Tuning an antibody against a RelE/ParE family toxin

The target is a RelE/ParE family toxin from a type II toxin-antitoxin system of Gammaproteobacteria, and the binder is an antibody Fv, the paired heavy-chain and light-chain variable domains. All the structures and binding effects described here come from computer prediction, not from experiments.

Target sequence: MKLDIRVRPAAESDVEELFHWYEEQSPGLGRRFVNELDVVYARIQVTPRIYATLYRGIRRAMLKRFPVGVFYVEKESVVKVVAVNHLARNPSVWQRRN

Starting design: VH: EVKLLESGPGLVAPSESLSITCTISGFSRTKYLASWIRQPPGKGLEWLGVIYSNGKTYFNSLFKSRLSITRDNSKSQVFLEMDSLQTDDTAMYYCAKVTVWYYIDYWGQGTSVTVSS VL: EIVMTQSPKFMSTSIGDRVNITCKATQNVGNKVTWYQQKPGQSPQALIFLATNRFTGVPARFTGSGSGTDFTLTINNVKSEDLADYFCLQSYNAVQTFGSGTKLEIK

Modelled complex:
């Protein structure tokens, strides 16, 4: 049985900003980004501890085709996505969210 | 908190046009997707169409010929226009926010439209 | 056009029962199905997104399952507040379609 996933409001905003930015770069690129993000979400729901912790229990899953990390915690059998950020972005952005 | 509020005419005569305004509050970004859905009395939900942040639209084919969806990002508003209304267009009309995953996460309270002579 | 065939149309059940509501798509829609609950006199509210994930605040007794063409909403341990209409939505592409709905009545 896979765990429930909760995408926090700030992380949902991160995804929306990235989606629209990629759609502005090339039609359909936002859709491809979200499709790969869906694969990453599914992976961390099944195997939440597959990635090592980076900072105070926060783990990072990487997208393959996009320079974007999914920052999450696993707590009480729930995966909580705290940030979805471009890898060049200052780490403090996602570190402040836990 | 995200809130959507529909404002429409209430009563429309047959063959006339319908105009509904959706005002979105609690969401300061201009980049979002919005949809219109209607529900005839005692019946199910009918998806009408969607508008992207850049104004691109997609419509239910049954309504495409008489349906227009537009937006004004400076006012956080989305508009539904429908022509040639008949009595079977009587319904509750909802606007809704759509996620980038293409599902609806917030619904308006709806506005009732009655088409009657 | 993707048609969502939802069943049953009506269901009468007792508190504590387990209820299954199904949607079948005319083509593969992956996991792009959302379930909505509409209580009498209210706007719909989301229960399950991407076929299996509960929205925040949705009780654990609501579960979603399926992928591809066959999807199920399961309500375990039905409570009186679960009296509502239930709808699936496919969102595989930009043009979306709802299932016809299921009215759940509590004895």
């Amino acid at each position: 049985m896979k765990l429930d996933i909760r995408v926090r409001p700030a992380a949902e905003s991160d995804v929306e900003e990235l989606f629209h930015w990629y759609e502005e770069q090339s039609p359909g690129l936002g859709r491809r980004f979200v499709n790969e993000l869906d694969v990453v979400y599914a992976r961390i729901q099944v195997t939440p501890r597959i990635y090592a912790t980076l900072y105070r229990g926060i783990r990072r899953a990487m997208l393959k085709r996009f320079p974007v990390g999914v920052f999450y915690v696993e707590k009480e059998s729930v995966v909580k996505v705290v940030a979805v950020n471009h890898l060049a972005r200052n780490p403090s952005v996602w570190q402040r969210r836990n | 908190e995200v809130k959507l509020l529909e404002s429409g005419p209430g009563l429309v005569a047959p063959s006339e046009s319908l105009s509904i305004t959706c005002t979105i509050s609690g969401f300061s970004r201009t980049k979002y997707l919005a949809s219109w859905i209607r529900q005839p009395p005692g019946k199910g939900l009918e998806w009408l169409g969607v508008i992207y942040s850049n104004g691109k639209t997609y419509f239910n084919s049954l309504f495409k010929s008489r349906l227009s969806i537009t937006r004004d990002n400076s006012k956080s508003q989305v508009f539904l226009e429908m022509d040639s209304l008949q009595t079977d267009d009587t319904a509750m009309y909802y606007c809704a926010k759509v996620t980038v995953w293409y599902y609806i996460d917030y619904w308006g309270q709806g506005t009732s439209v009655t088409v009657s002579s | 056009e993707i048609v969502m065939t939802q069943s049953p149309k009506f269901m009468s059940t007792s508190i504590g029962d387990r209820v299954n509501i199904t949607c079948k798509a005319t083509q593969n829609v992956g996991n792009k199905v959302t379930w909505y609950q509409q209580k009498p006199g209210q706007s719909p509210q989301a229960l399950i997104f991407l076929a299996t994930n509960r929205f925040t605040g949705v009780p654990a007794r609501f579960t979603g399952s399926g992928s591809g063409t066959d999807f199920t909403l399961t309500i375990n341990n039905v409570k009186s507040e679960d009296l509502a209409d239930y709808f699936c939505l496919q969102s595989y592409n930009a043009v979306q379609t709802f299932g016809s709905g299921t009215k759940l009545e509590i004895k």

Residues are numbered sequentially along each chain, not by an antibody numbering scheme.

The starting design sits across two helical stretches of the toxin. From heavy-chain CDR-H3, V100 rests against target E16, F19 and V34, while W101 lies on target V34, L37 and Y41. Salt bridges link heavy-chain R29 and K97 to target E16, heavy-chain K31 to target E24, and light-chain K32 to target D38. Light-chain CDR-L2 reaches the toxin's N-terminal residues. Each mutant is made from the working design, the best so far, and compared with it.

1. Once heavy-chain V100->K and light-chain R54->N are adopted, the binder is predicted to hold the target more loosely. V100 had been nestled against target E16, F19 and V34, and R54 had a salt bridge to target D4 and a backbone hydrogen bond to target R6. The mutant cannot be placed reliably, so its contacts are unknown. Lysine may be unwelcome beside the greasy F19 and V34, but the lost arginine could also be responsible. Neither substitution is kept.

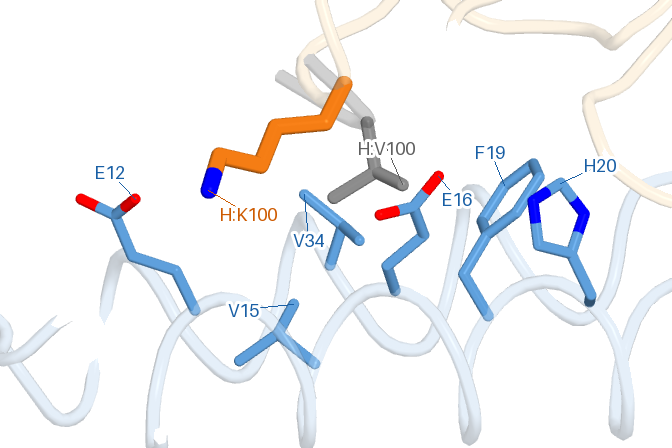
Heavy-chain V100->K near target E16, F19 and V34, with the old side chain in gray, the new one in orange and target residues in blue. Dashes in these pictures mark polar contacts in a single prediction; the description keeps to bonds found in a majority of the models.

2. If the binder is given light-chain T56->W, it is expected to bind about as strongly. Threonine only grazes target R6, whereas the broad tryptophan ring lies against it. Elsewhere, light-chain N31 loses its hydrogen bond to target D38. The gain and loss may cancel, or this outlying contact may matter little. T56 stays.

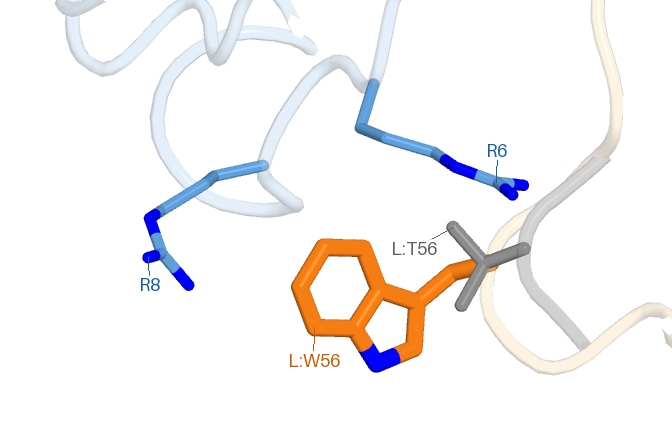
Light-chain T56->W beside target R6 and R8.

3. Judged against the working design, heavy-chain S53->H with light-chain K32->Q makes little difference to predicted binding. S53 gives up its hydrogen bond to target H20 and K32 its salt bridge to target D38, and both replacements merely brush the toxin. Heavy-chain K97 also parts from target E16. In exchange, heavy-chain Y52 settles against target F19 and the backbone of light-chain S91 hydrogen-bonds to target R31, which may make up the difference. The working design is unchanged.

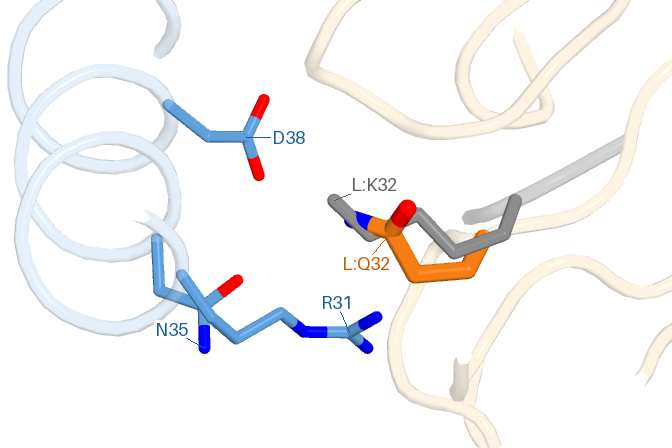
Light-chain K32->Q with target R31, N35 and D38.

4. Under light-chain V29->I and L50->R, the modelled interaction is strongly favoured. Position 29 has no lasting contact with the toxin in either form. At position 50, a leucine that hardly reaches target D38 becomes an arginine that forms a salt bridge with it. Heavy-chain Y52 also comes to rest on target E23, while contacts lapse between heavy-chain K97 and target E16, heavy-chain V100 and target V34, and light-chain T52 and target K2. Pairing a positive charge with the aspartate is the likeliest source of the gain, although isoleucine could help indirectly. This mutant becomes the working design.

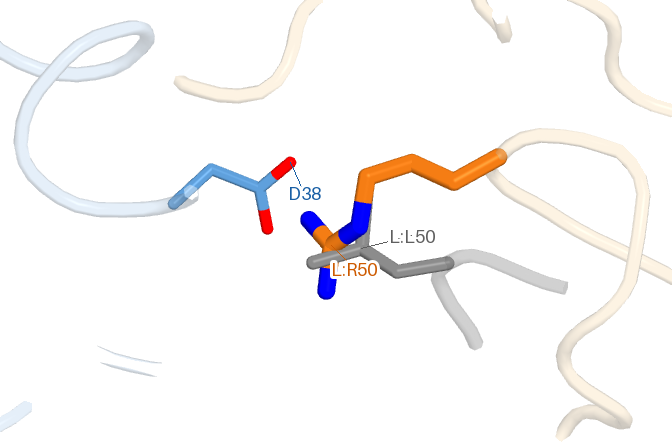
Light-chain L50->R next to target D38.

5. With light-chain N93->T in place, predicted binding is much as before. Asparagine has no regular partner on the toxin, and threonine only skims target R31. A hydrogen bond appears between heavy-chain W101 and target E12, without an evident benefit. This small polar swap at the rim is not carried forward.

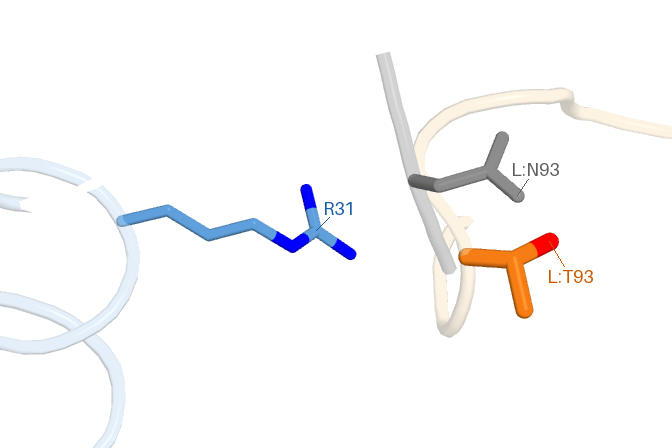
Light-chain N93->T near target R31.

6. If the binder takes heavy-chain V100->Y and W101->F, it is predicted to bind far less strongly. Tyrosine keeps valine's contacts with target E16 and F19, and adds both packing and a hydrogen bond with target H20. Phenylalanine still covers target V34, L37 and Y41, though no longer D38, and light-chain T52 regains its bond to target K2. The contacts alone hardly explain so large a drop. Tyrosine may be too bulky, or phenylalanine may fill the tryptophan's space poorly. Both are dropped.

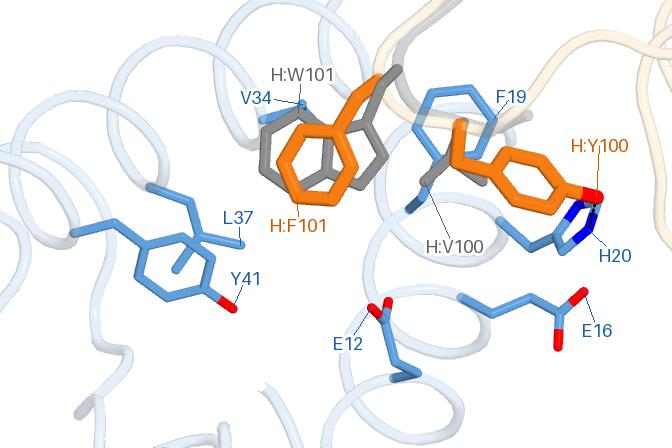
Heavy-chain V100->Y and W101->F among target E16, F19, H20, V34, L37 and Y41.

7. Compared with the working design, heavy-chain W101->L plus Y102->L gives much weaker predicted binding. Tryptophan spans target V34, L37, D38 and Y41, but leucine reaches only V34. At position 102, leucine keeps the contact with target R31 and loses the one with F19. Light-chain T52 again bonds to target K2. Leucine is hydrophobic too, so the trouble is probably the loss of broad, flat rings, though the blame cannot be divided between the positions. Both aromatics stay.

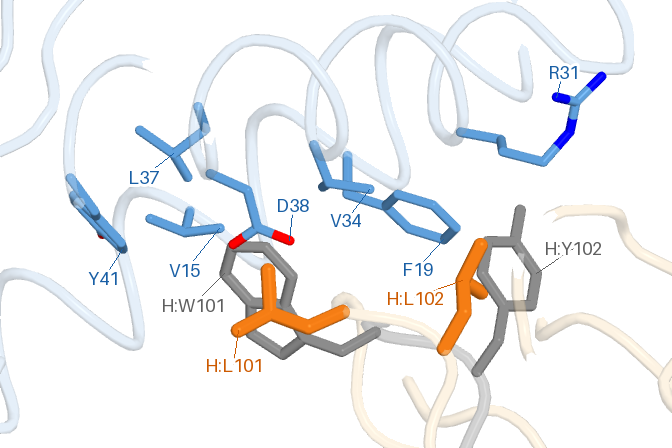
Heavy-chain W101->L and Y102->L with target F19, R31, V34, L37, D38 and Y41.

8. Under heavy-chain L33->V and light-chain R50->N, the computed interaction is heavily disfavoured. L33 leans on target F19, which the shorter valine no longer reaches. Asparagine replaces the salt bridge to target D38 with a hydrogen bond, and heavy-chain Y52 slips off target E23. With packing and charge pairing reduced together, the loss cannot be pinned on either substitution. The mutant is set aside.

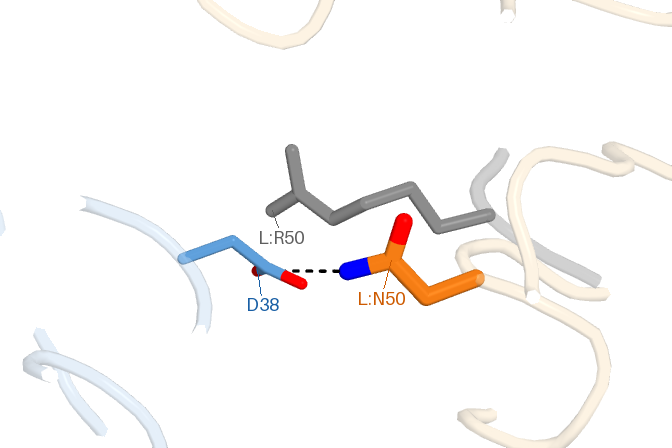
Light-chain R50->N facing target D38.

9. Once heavy-chain Y58->I and light-chain R50->T are made, the binder is expected to bind about as before. Y58 had only a glancing contact with target P27, and isoleucine loses it. Threonine abandons target D38, and heavy-chain Y102 comes away from target F19. The contacts do not explain why these losses are tolerated. Still, the result suggests that the R50 salt bridge is not indispensable, and that L33->V may have mattered in the previous mutant. Neither substitution is adopted.

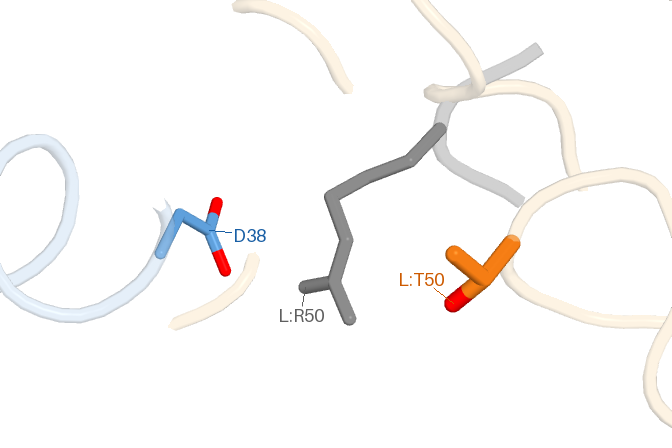
Light-chain R50->T and target D38.

10. If the binder carries heavy-chain L33->M and V100->D, it is predicted to bind far more weakly. Both original residues touch target F19, and V100 also touches target E16. No trustworthy arrangement emerges for the mutant complex. Aspartate would bring a negative charge next to a glutamate and an aromatic ring, a plausible penalty, but methionine's share is unknown. L33 and V100 remain.

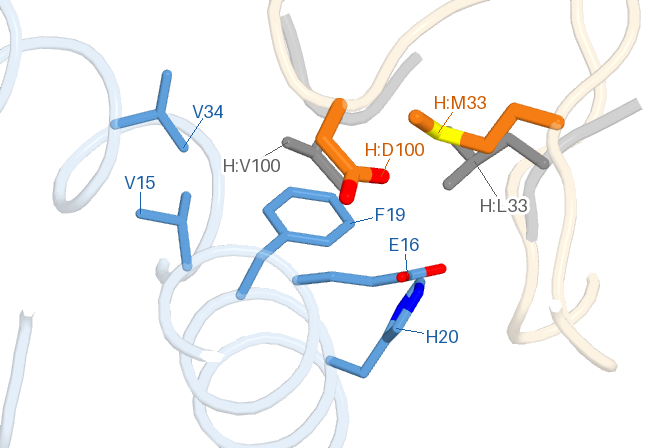
Heavy-chain V100->D and L33->M around target E16, F19, H20 and V34.

11. Relative to the working design, light-chain R50->Y weakens predicted binding. The ring lies against target D38 but cannot form arginine's salt bridge. As a lone substitution, this shows that the model prefers arginine to tyrosine here. Since threonine was tolerated alongside heavy-chain Y58->I, lost charge may be only part of the story, and a bulky ring beside the carboxylate may carry its own cost. R50 is retained.

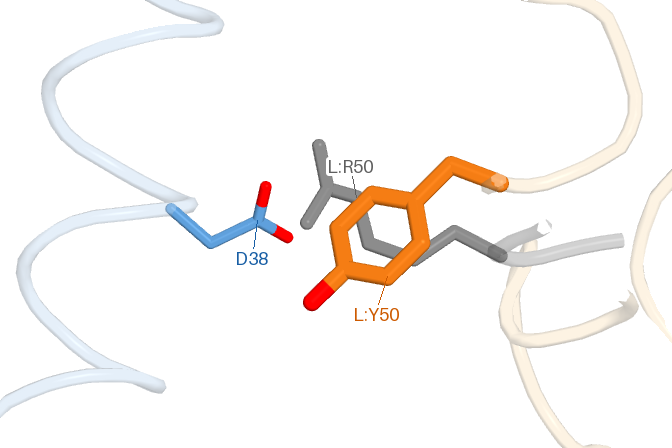
Light-chain R50->Y alongside target D38.

12. With light-chain A94->P, the modelled interaction is essentially unaffected. Alanine stays clear of the toxin, while proline's ring rests against target R31. As with light-chain N93->T, a little more side-chain contact with this arginine seems to buy nothing. A94 stays.

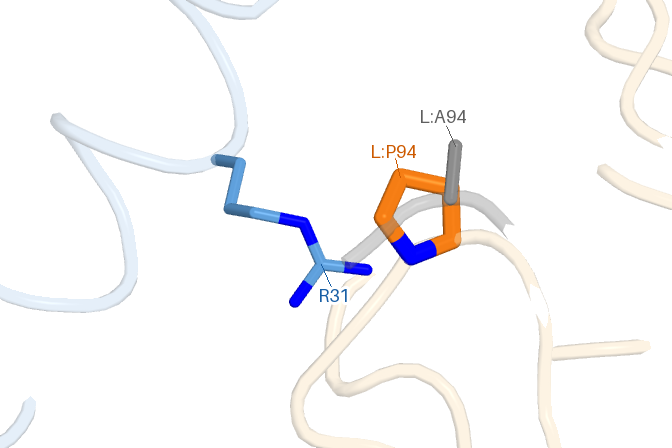
Light-chain A94->P beside target R31.

13. Once heavy-chain K31->S and V100->T are introduced, the binder is predicted to grip the target far more loosely. K31 had lain along target H20 and formed a salt bridge with target E24, and V100 had contacted target E16 and F19. The model finds no convincing placement for the mutant. Serine lacks lysine's reach and charge, while threonine keeps valine's shape but puts a hydroxyl in place of a methyl. Either could hurt, and neither is kept.

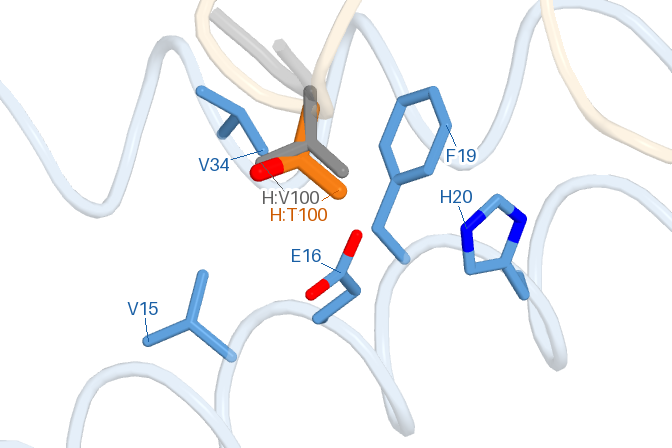
Heavy-chain V100->T near target E16, F19, H20 and V34.

14. If the binder receives heavy-chain K56->R and light-chain Y92->F, it is expected to bind more strongly. Lysine had no settled contact, but arginine forms a salt bridge with target E23 and lies against the loop residue P27. Its longer reach and flat charged tip plausibly suit both jobs. Y92 only brushes target R31 in the working design, whereas F92 hydrogen-bonds to it through the backbone. Heavy-chain W101 also gains a hydrogen bond to target E12. The credit cannot be split, and both substitutions enter the working design.

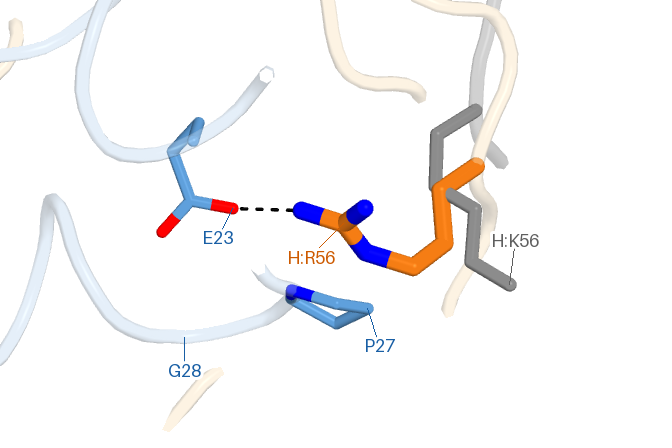
Heavy-chain K56->R with target E23, P27 and G28.

15. Judged against that working design, heavy-chain Y102->F improves predicted binding. Tyrosine contacts target F19, R31 and V34 and hydrogen-bonds to the backbone of R31. Phenylalanine keeps only the packing with F19 and R31, so the gain is not explained by added contacts. Perhaps the hydroxyl costs more to strip of water than its bond repays, or the ring sits more comfortably without it. The substitution is carried forward.

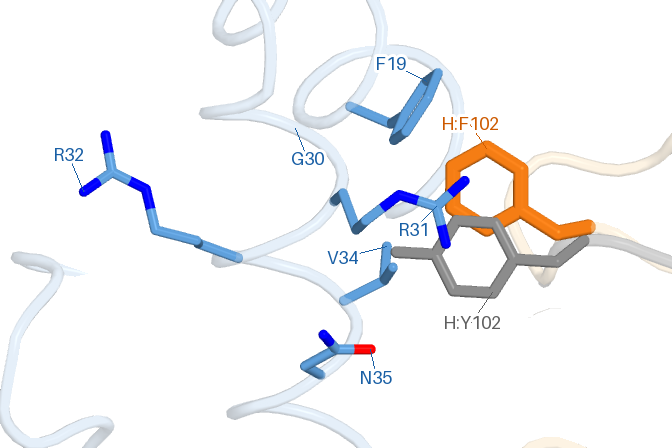
Heavy-chain Y102->F among target F19, R31 and V34.

16. Under heavy-chain Y52->G, the predicted interaction is sharply disfavoured. The tyrosine ring rests on target E23, and glycine leaves nothing in its place. Heavy-chain R56 loses its salt bridge to E23 as well, which a new contact between heavy-chain V100 and target H20 does not offset. Y52 probably both covers the target and helps position the arginine, and glycine may also loosen the loop. Y52 is kept.

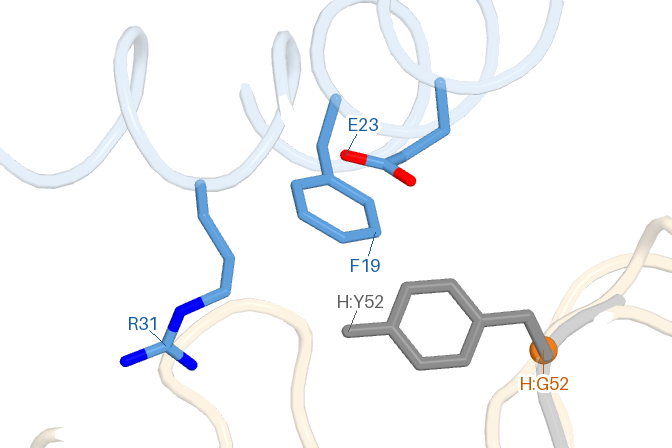
Heavy-chain Y52->G near target F19, E23 and R31.

The best design overall is mutant 15, which is predicted to bind far better than the start, with a confidently modelled interface. It carries heavy-chain K56->R and Y102->F and light-chain V29->I, L50->R and Y92->F.

Final design: VH: EVKLLESGPGLVAPSESLSITCTISGFSRTKYLASWIRQPPGKGLEWLGVIYSNGRTYFNSLFKSRLSITRDNSKSQVFLEMDSLQTDDTAMYYCAKVTVWFYIDYWGQGTSVTVSS VL: EIVMTQSPKFMSTSIGDRVNITCKATQNIGNKVTWYQQKPGQSPQALIFRATNRFTGVPARFTGSGSGTDFTLTINNVKSEDLADYFCLQSFNAVQTFGSGTKLEIK

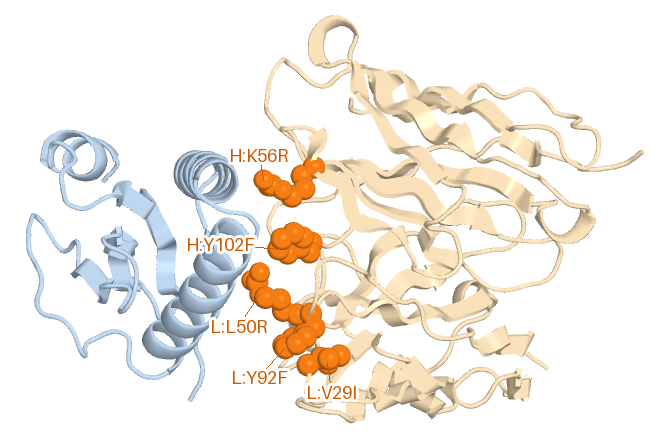
The whole final complex, with the target in pale blue, the binder in pale orange and the side chains that differ from the start as orange spheres.

For this target, the predictions favour a hydrophobic centre built around heavy-chain CDR-H3. Tryptophan at heavy-chain 101 covers target V15, V34, L37, D38 and Y41 and hydrogen-bonds to E12. Phenylalanine is preferred to tyrosine at heavy-chain 102, against target F19 and R31. Heavy-chain L33 and V100 complete the packing around F19. Every mutant that changed L33, V100 or W101 was predicted to bind worse, though each carried a second substitution.

Around that centre, the predictions favour positive side chains facing the toxin's acids: heavy-chain K31 at E24, heavy-chain R56 at E23 with the Y52 ring alongside, and light-chain R50 at D38. Light-chain K32 and N31 also engage D38, although none of the contacts with that aspartate appears essential. Target R31 is held by the backbone of light-chain residues 91 to 93, and extra side-chain contact from positions 93 and 94 brings no predicted gain.

The changes to avoid, on these predictions, are charged, polar or bulky residues at heavy-chain 100, shrinking the CDR-H3 aromatics, removing the ring at heavy-chain 52, and placing tyrosine at light-chain 50.